# Mutating a minibinder against a Gammaproteobacteria toxin

The target is a toxin from Gammaproteobacteria, or possibly one domain of it.

Target sequence: MHRIHKQHQAEQDLIDIWIYSCGNWGAIQADNYLDEAFKNIAENPEIGVNINYIRPGYLKYSVKEHIIFYRIQKSTIHIVRVLGNEMDYIQHL

Starting binder: NEEEEEEEEERLAEIIFRKNLKFAREQVKKRKGEDKEEVEKALQSHFISALKHFGISPDTIKRQAKRMRKEIKKLLNQ

Predicted starting complex, target first:
């Protein structure tokens, strides 16, 4: 089972998601499906879609309203960004 | 060690404070005309919930809550 490491930008993305969710229950729902997604990635890192043509070595995993961007280094999964699924993520990677 | 953990907590709390204050500025504009005390309570509760969610200790929450309430009161009095 891989270890999850959230980079500074991903940490700030998660704080933004919590703060900008509508009401506490919306923030709780987003937190729940993102935490589950992190667990799924840790258990099977290859479930993400390879985006090498944009950023070599990166994968993306879509869950509900968000996309998790990560890379694998040995036994650690580095969460690089967590962006909204309608964003032009090329500009934000 | 405890010292590094406290420094990391303060760093995280400051990020949450700054982002929540930006959110509060936006909300005060959107909720203009609502009862100021109700808006203050809602924004303060939202900030405290964020600190709790990200694992900020109760003592730090108390200090940061006082900071945020002062800022929210300033925003509502503009």
């Amino acid at each position: 089972m891989h270890r999850i490491h959230k980079q500074h930008q991903a940490e700030q993305d998660l704080i933004d998601i919590w703060i900008y969710s509508c009401g506490n229950w919306g923030a709780i729902q987003a937190d729940n499906y993102l935490d589950e997604a992190f667990k799924n990635i840790a258990e099977n890192p290859e479930i993400g879609v390879n985006i090498n043509y944009i950023r070599p070595g990166y994968l993306k995993y879509s869950v509900k309203e968000h996309i998790i961007f990560y890379r694998i280094q040995k036994s650690t999964i580095h969460i690089v960004r967590v962006l909204g699924n309608e964003m032009d993520y090329i500009q934000h990677l | 060690n405890e010292e590094e953990e406290e420094e990391e907590e303060e760093r995280l709390a400051e990020i949450i404070f700054r982002k929540n204050l930006k959110f509060a500025r936006e909300q005060v504009k959107k909720r203009k005309g609502e009862d100021k005390e109700e808006v203050e309570k809602a924004l303060q509760s939202h900030f405290i919930s964020a600190l709790k969610h990200f694992g900020i200790s109760p003592d730090t929450i108390k200090r940061q809550a006082k900071r945020m309430r002062k800022e929210i009161k300033k925003l509502l009095n503009q």

Every structure and outcome here is computed: each verdict comes from a prediction of the interface, and none from an experiment.

## 1. What does E8Q/K19P/H53Q do?

Binder E8 sits near the like charge of target E11. Binder K19 lies against target Q12 and I15 and forms a salt bridge with D16, while binder H53 touches target W18 and hydrogen-bonds to D31.

Prediction: The variant ranks far worse, with no reliable binding pose. Proline probably disrupts the binder's first helix as well as removing the salt bridge, though the three mutations cannot be judged separately.

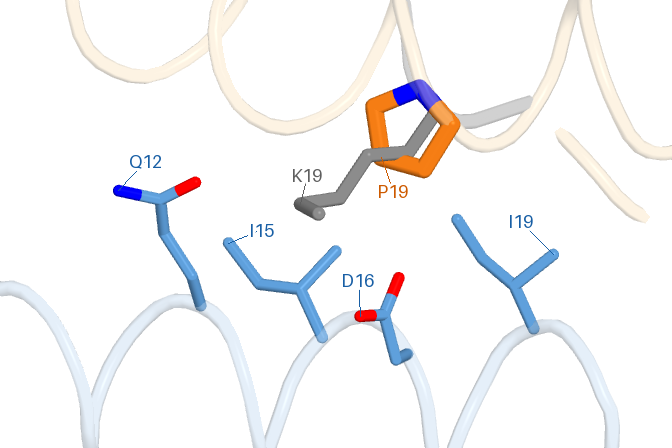
K19P laid onto the parent's pose near target Q12, I15, D16 and I19, with the old side chain in gray, the new one in orange and target residues in blue. These views use one predicted model apiece and draw its polar contacts as dashes; the text follows the consensus of the predictions, so the two can differ.

## 2. How does F54V fare?

F54, on the binder's second helix, rests against target I15 and W18.

Prediction: This single mutation is predicted to be very harmful, leaving the binder's placement uncertain. Valine is also hydrophobic, but is probably too short to cover the surface that the ring reaches.

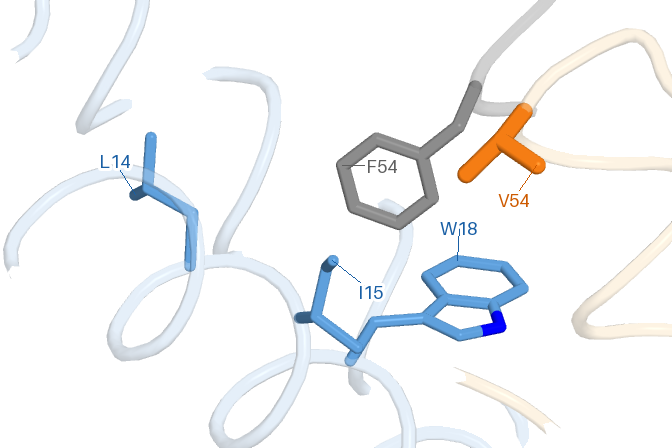
F54V beside target L14, I15 and W18.

## 3. What comes of I16F/R18H/H46V?

On the binder, I16 contacts target I15, and R18 only grazes target Q12. Binder H46 touches target I19 and hydrogen-bonds to its backbone.

Prediction: Predicted affinity is much lower, and no convincing complex emerges. Crowding by phenylalanine or lost contact at position 46 could be responsible, but neither is tested alone.

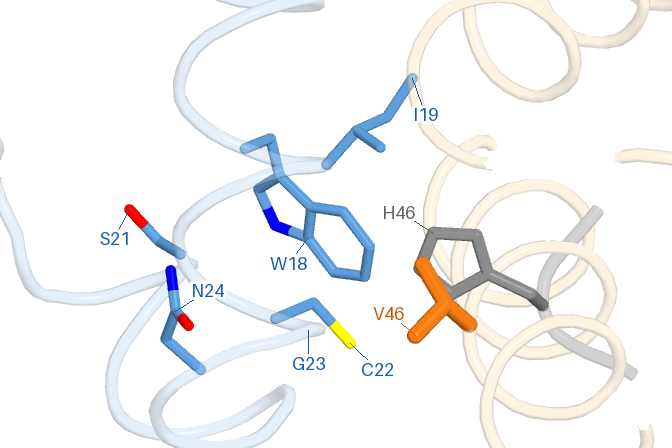
H46V near target W18, I19, C22 and G23.

## 4. What is the effect of R11I?

R11, on the binder's first helix, forms a salt bridge with target E11.

Prediction: The mutation ranks worse. Isoleucine makes no lasting target contact, and binder L12 also loses touch with target E11. The missing charge pair is the likely cost, which new contacts from binder H46 and H53 to target C22 and W18 apparently do not offset.

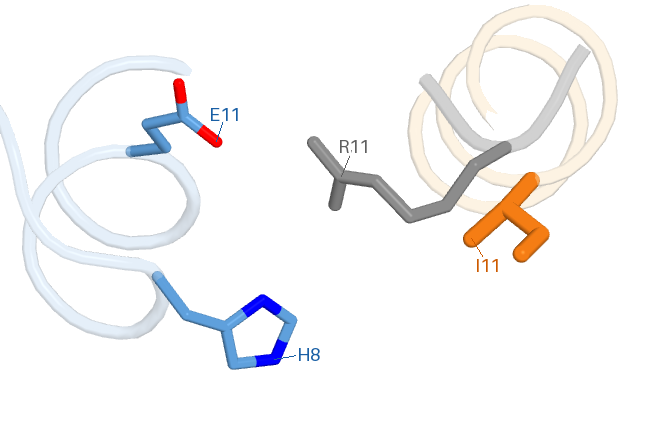
R11I with target H8 and E11.

## 5. How does I16M/R18N/F54V compare?

Binder I16 and F54 both touch target I15, and F54 also meets W18. Binder R18 sits at the fringe, by target Q12.

Prediction: The combination is predicted to be strongly deleterious and yields no dependable pose. F54V has that effect alone, so it may be explanation enough; the other mutations do not rescue it.

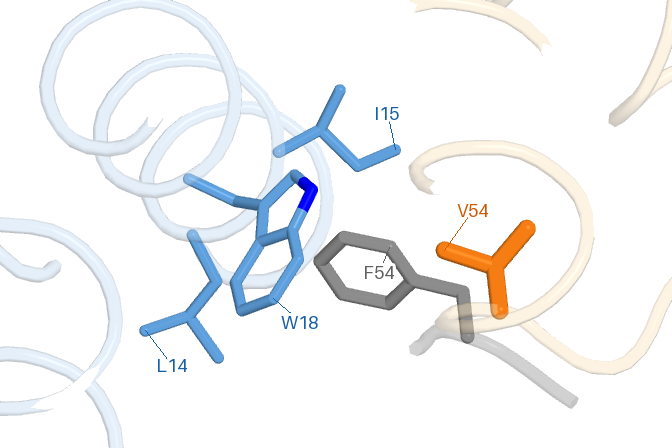
F54V alongside target L14, I15 and W18.

## 6. What happens with R11K/K19R/A50F?

Binder R11 and K19 pair with target E11 and D16 respectively. Binder A50 just brushes target W18.

Prediction: This variant ranks far below the parent sequence, without a settled binding mode. Both positive charges are preserved, so one suspect is the bulky phenylalanine beside target W18, although this step does not isolate it.

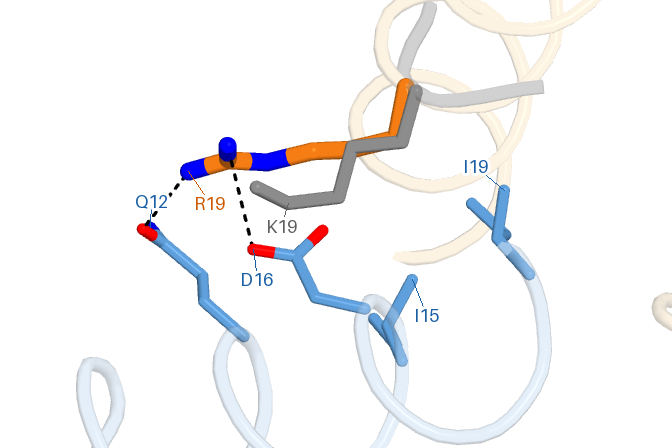
K19R near target Q12, I15, D16 and I19.

## 7. Where does K19Y/K22L/F23L lead?

Binder K19 holds the salt bridge to target D16. Further along the first helix, K22 skims target Y20, and F23 lies against target I19 and Y20.

Prediction: These mutations are predicted to be very harmful together, and the complex cannot be modelled with confidence. Losing the charge at 19 and the ring at 23 may both contribute.

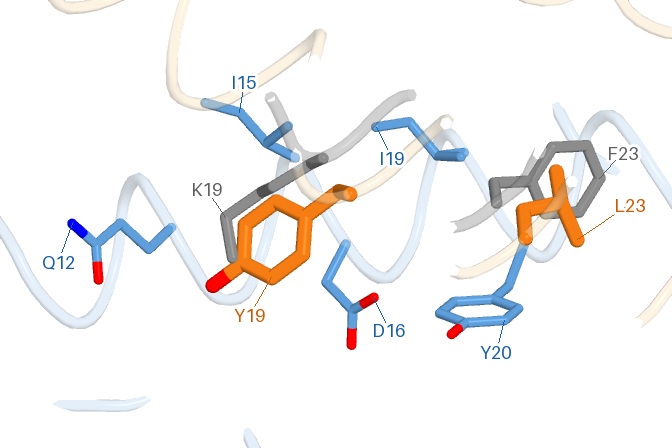
K19Y and F23L with target Q12, I15, D16, I19 and Y20.

## 8. What does F23Y change?

This mutation adds a hydroxyl to the binder ring that touches target I19 and Y20.

Prediction: F23Y ranks better and becomes the parent sequence. Tyrosine keeps both contacts, while binder H46 gains target C22 and binder E26 stops resting against target Y20. No new hydrogen bond appears for the hydroxyl, so the contacts do not clearly explain the gain.

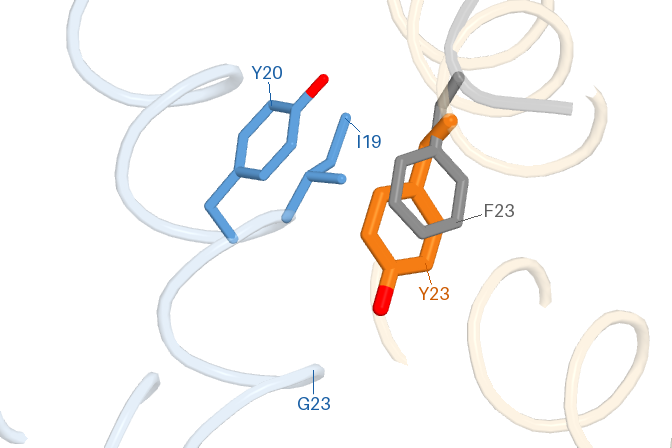
F23Y beside target I19, Y20 and G23.

## 9. How does H46I turn out?

In the new parent, binder H46 touches target W18, I19 and C22 and hydrogen-bonds to the backbone of I19.

Prediction: Predicted affinity is higher, and H46I is carried forward. Isoleucine keeps only the contact with target C22, so the hydrogen bond appears dispensable. A fairly large nonpolar side chain may suit this mostly hydrophobic patch better than histidine.

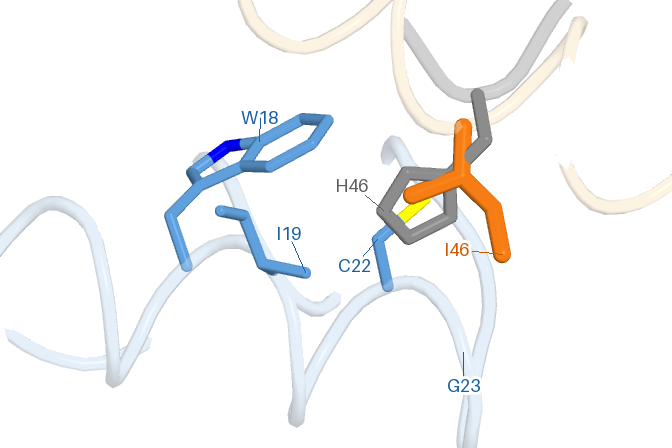
H46I among target W18, I19, C22 and G23.

## 10. What does K19R/S49A/H53R do?

Binder K19 pairs with target D16 and touches Q12 and I15. Binder S49 and H53 both contact target W18, and H53 hydrogen-bonds to target D31.

Prediction: The set is predicted to be neutral, so the parent sequence stays. Binder R19 keeps the salt bridge, A49 and R53 still meet target W18, and R53 forms a salt bridge with target D31. The replacements seem to do much the same jobs as the originals.

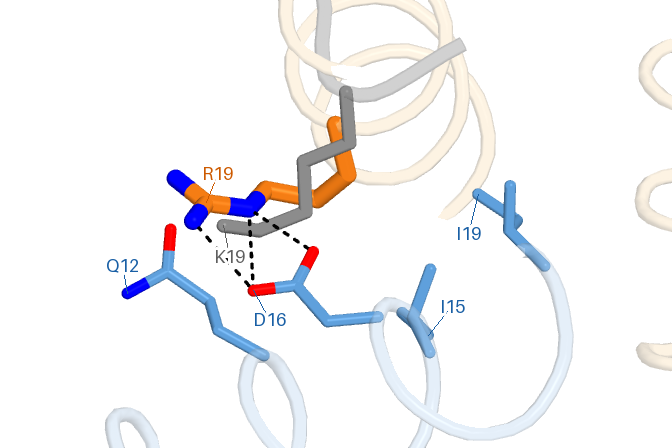
K19R with target Q12, I15, D16 and I19.

## 11. What about I15V/K19R/H53R?

Binder I15 currently touches target Q12. Binder K19 and H53 interact with the target's acidic D16 and D31 respectively.

Prediction: This trio is predicted to be beneficial, and all three mutations enter the parent sequence. Binder V15 contacts target I15, R19 retains D16, and R53 forms salt bridges with both D31 and D35. Binder I46 also gains target I19.

The two arginines bring no gain in step 10, so the smaller valine may let the helices settle more favorably. That is only an inference, since the two variants also differ at position 49.

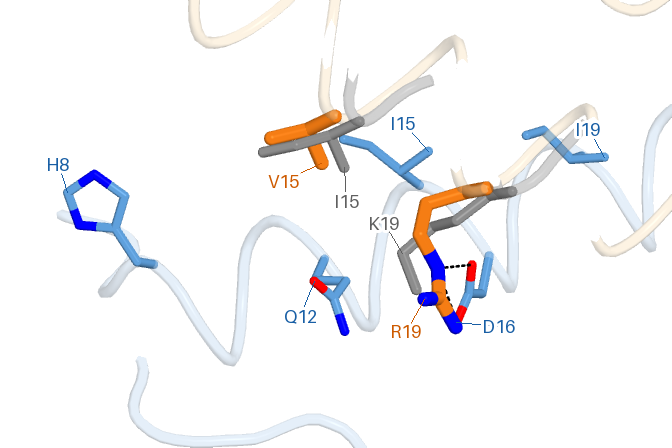
K19R and I15V near target H8, Q12, I15, D16 and I19.

## 12. How does Y23H fare?

Binder Y23 spans target I19 and Y20.

Prediction: Y23H ranks about level with the parent and is not adopted. Histidine keeps target I19 but loses Y20, suggesting that the latter contact is not essential. Both tyrosine and histidine offer a ring with a polar group, which may suit this position.

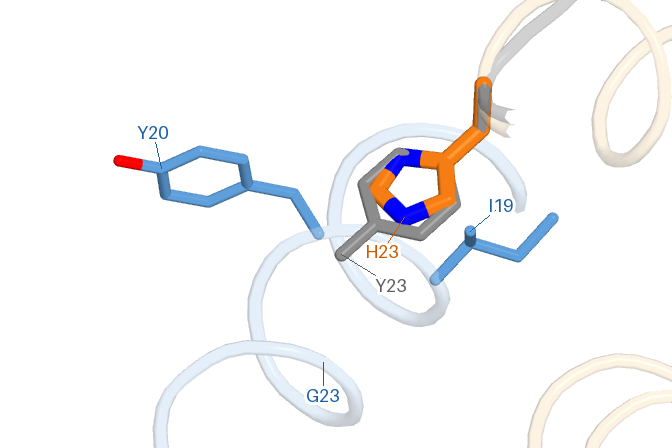
Y23H next to target I19, Y20 and G23.

## 13. What is the effect of L12R?

L12, on the binder's first helix, leans against target E11.

Prediction: The mutation is predicted to be harmless but no improvement, and leucine stays. Arginine forms a salt bridge with target E11, which may add little because binder R11 already pairs with that residue.

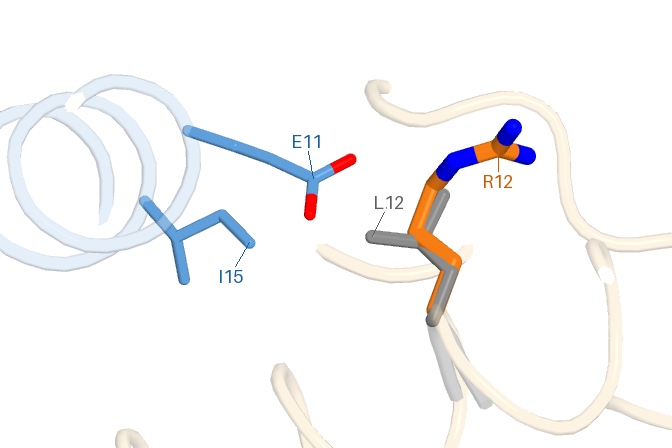
L12R beside target E11 and I15.

## 14. What comes of L12Y/I16K/A50E?

Binder L12, I16 and A50 contact target E11, I15 and W18 respectively.

Prediction: Predicted affinity is far lower, with no trustworthy pose, and the parent is kept. Lysine and glutamate would put charges against hydrophobic target side chains. That is a plausible cost, though the blame cannot be assigned to any one mutation.

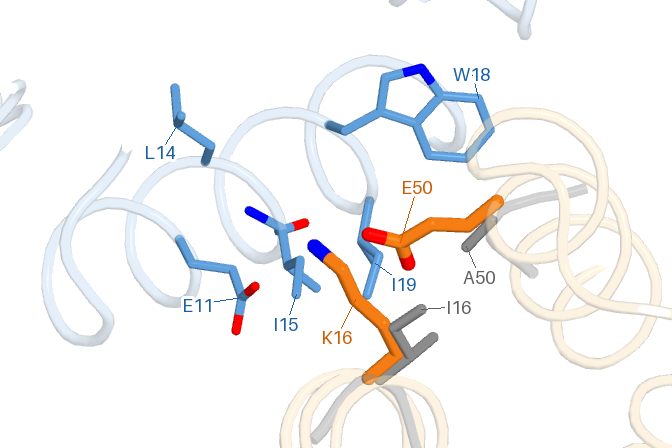
A50E and I16K laid onto the parent's pose near target E11, L14, I15, W18 and I19.

## 15. How does R19M compare?

Binder R19 runs along target Q12 and I15 and ends in a salt bridge with D16.

Prediction: R19M ranks worse and is dropped. Methionine touches target I15 and D16 but cannot pair with the acid. Binder K22 picks up a salt bridge to D16, apparently without making up the difference, which suggests that the positive charge is best placed at 19.

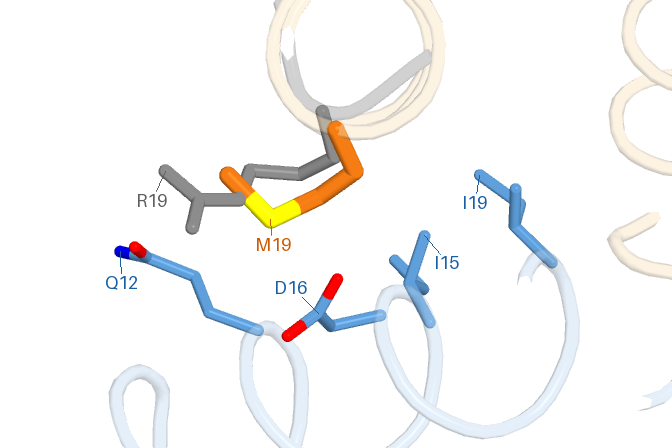
R19M with target Q12, I15, D16 and I19.

## 16. What happens with V15A/I16V/I46A?

Binder V15 and I16 both meet target I15, while binder I46 covers target I19, C22 and G23.

Prediction: The variant is predicted to be strongly deleterious and is not kept. Binder V16 holds its contact, but A15 only grazes target E11 and I15, and A46 scarcely reaches C22. Contacts around target W18 also rearrange. Shrinking three side chains together probably leaves the hydrophobic interface underfilled.

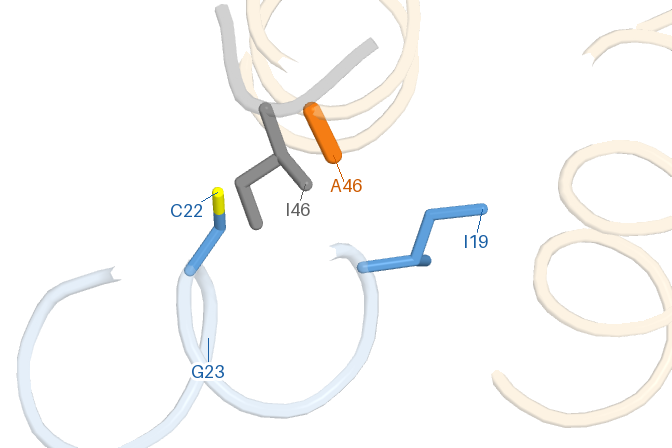
I46A near target I19, C22 and G23.

## What this target wants from a binder

The best design comes from step 11 and carries I15V/K19R/F23Y/H46I/H53R. It ranks far better than the start, and its interface is predicted with confidence.

Final binder: NEEEEEEEEERLAEVIFRRNLKYAREQVKKRKGEDKEEVEKALQSIFISALKRFGISPDTIKRQAKRMRKEIKKLLNQ

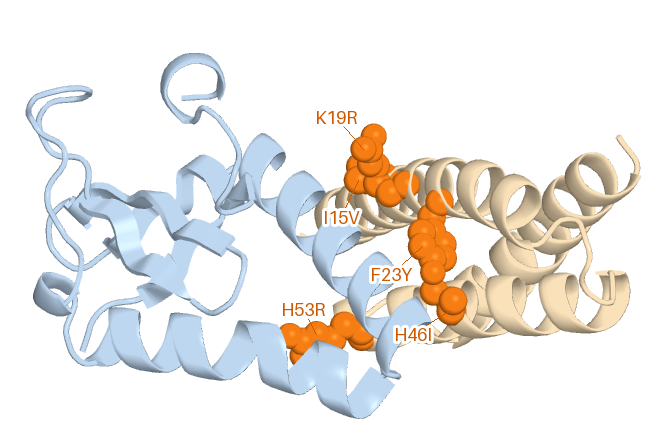
The final complex, with the target in pale blue, the binder in pale orange and side chains that differ from the start as orange spheres.

The predictions favor hydrophobic cover for target I15, W18, I19 and C22. Binder F54 has the clearest support, with V15 and I16 joining it at target I15, and I46 reaching I19 and C22. At binder position 23, tyrosine and histidine rank alike.

Around that core, the predictions favor positive charges facing the target's acids: binder R11 for E11, arginine or lysine at 19 for D16, and R53 for D31 and D35, though R53 is never tested alone. A further charge at 12 adds no predicted benefit.

The predictions argue against shrinking F54 or removing the charge at 11 or 19. Combined mutations also give weaker warnings against proline in the first helix, charge at 16, bulk or charge at 50, and trimming several hydrophobic side chains at once.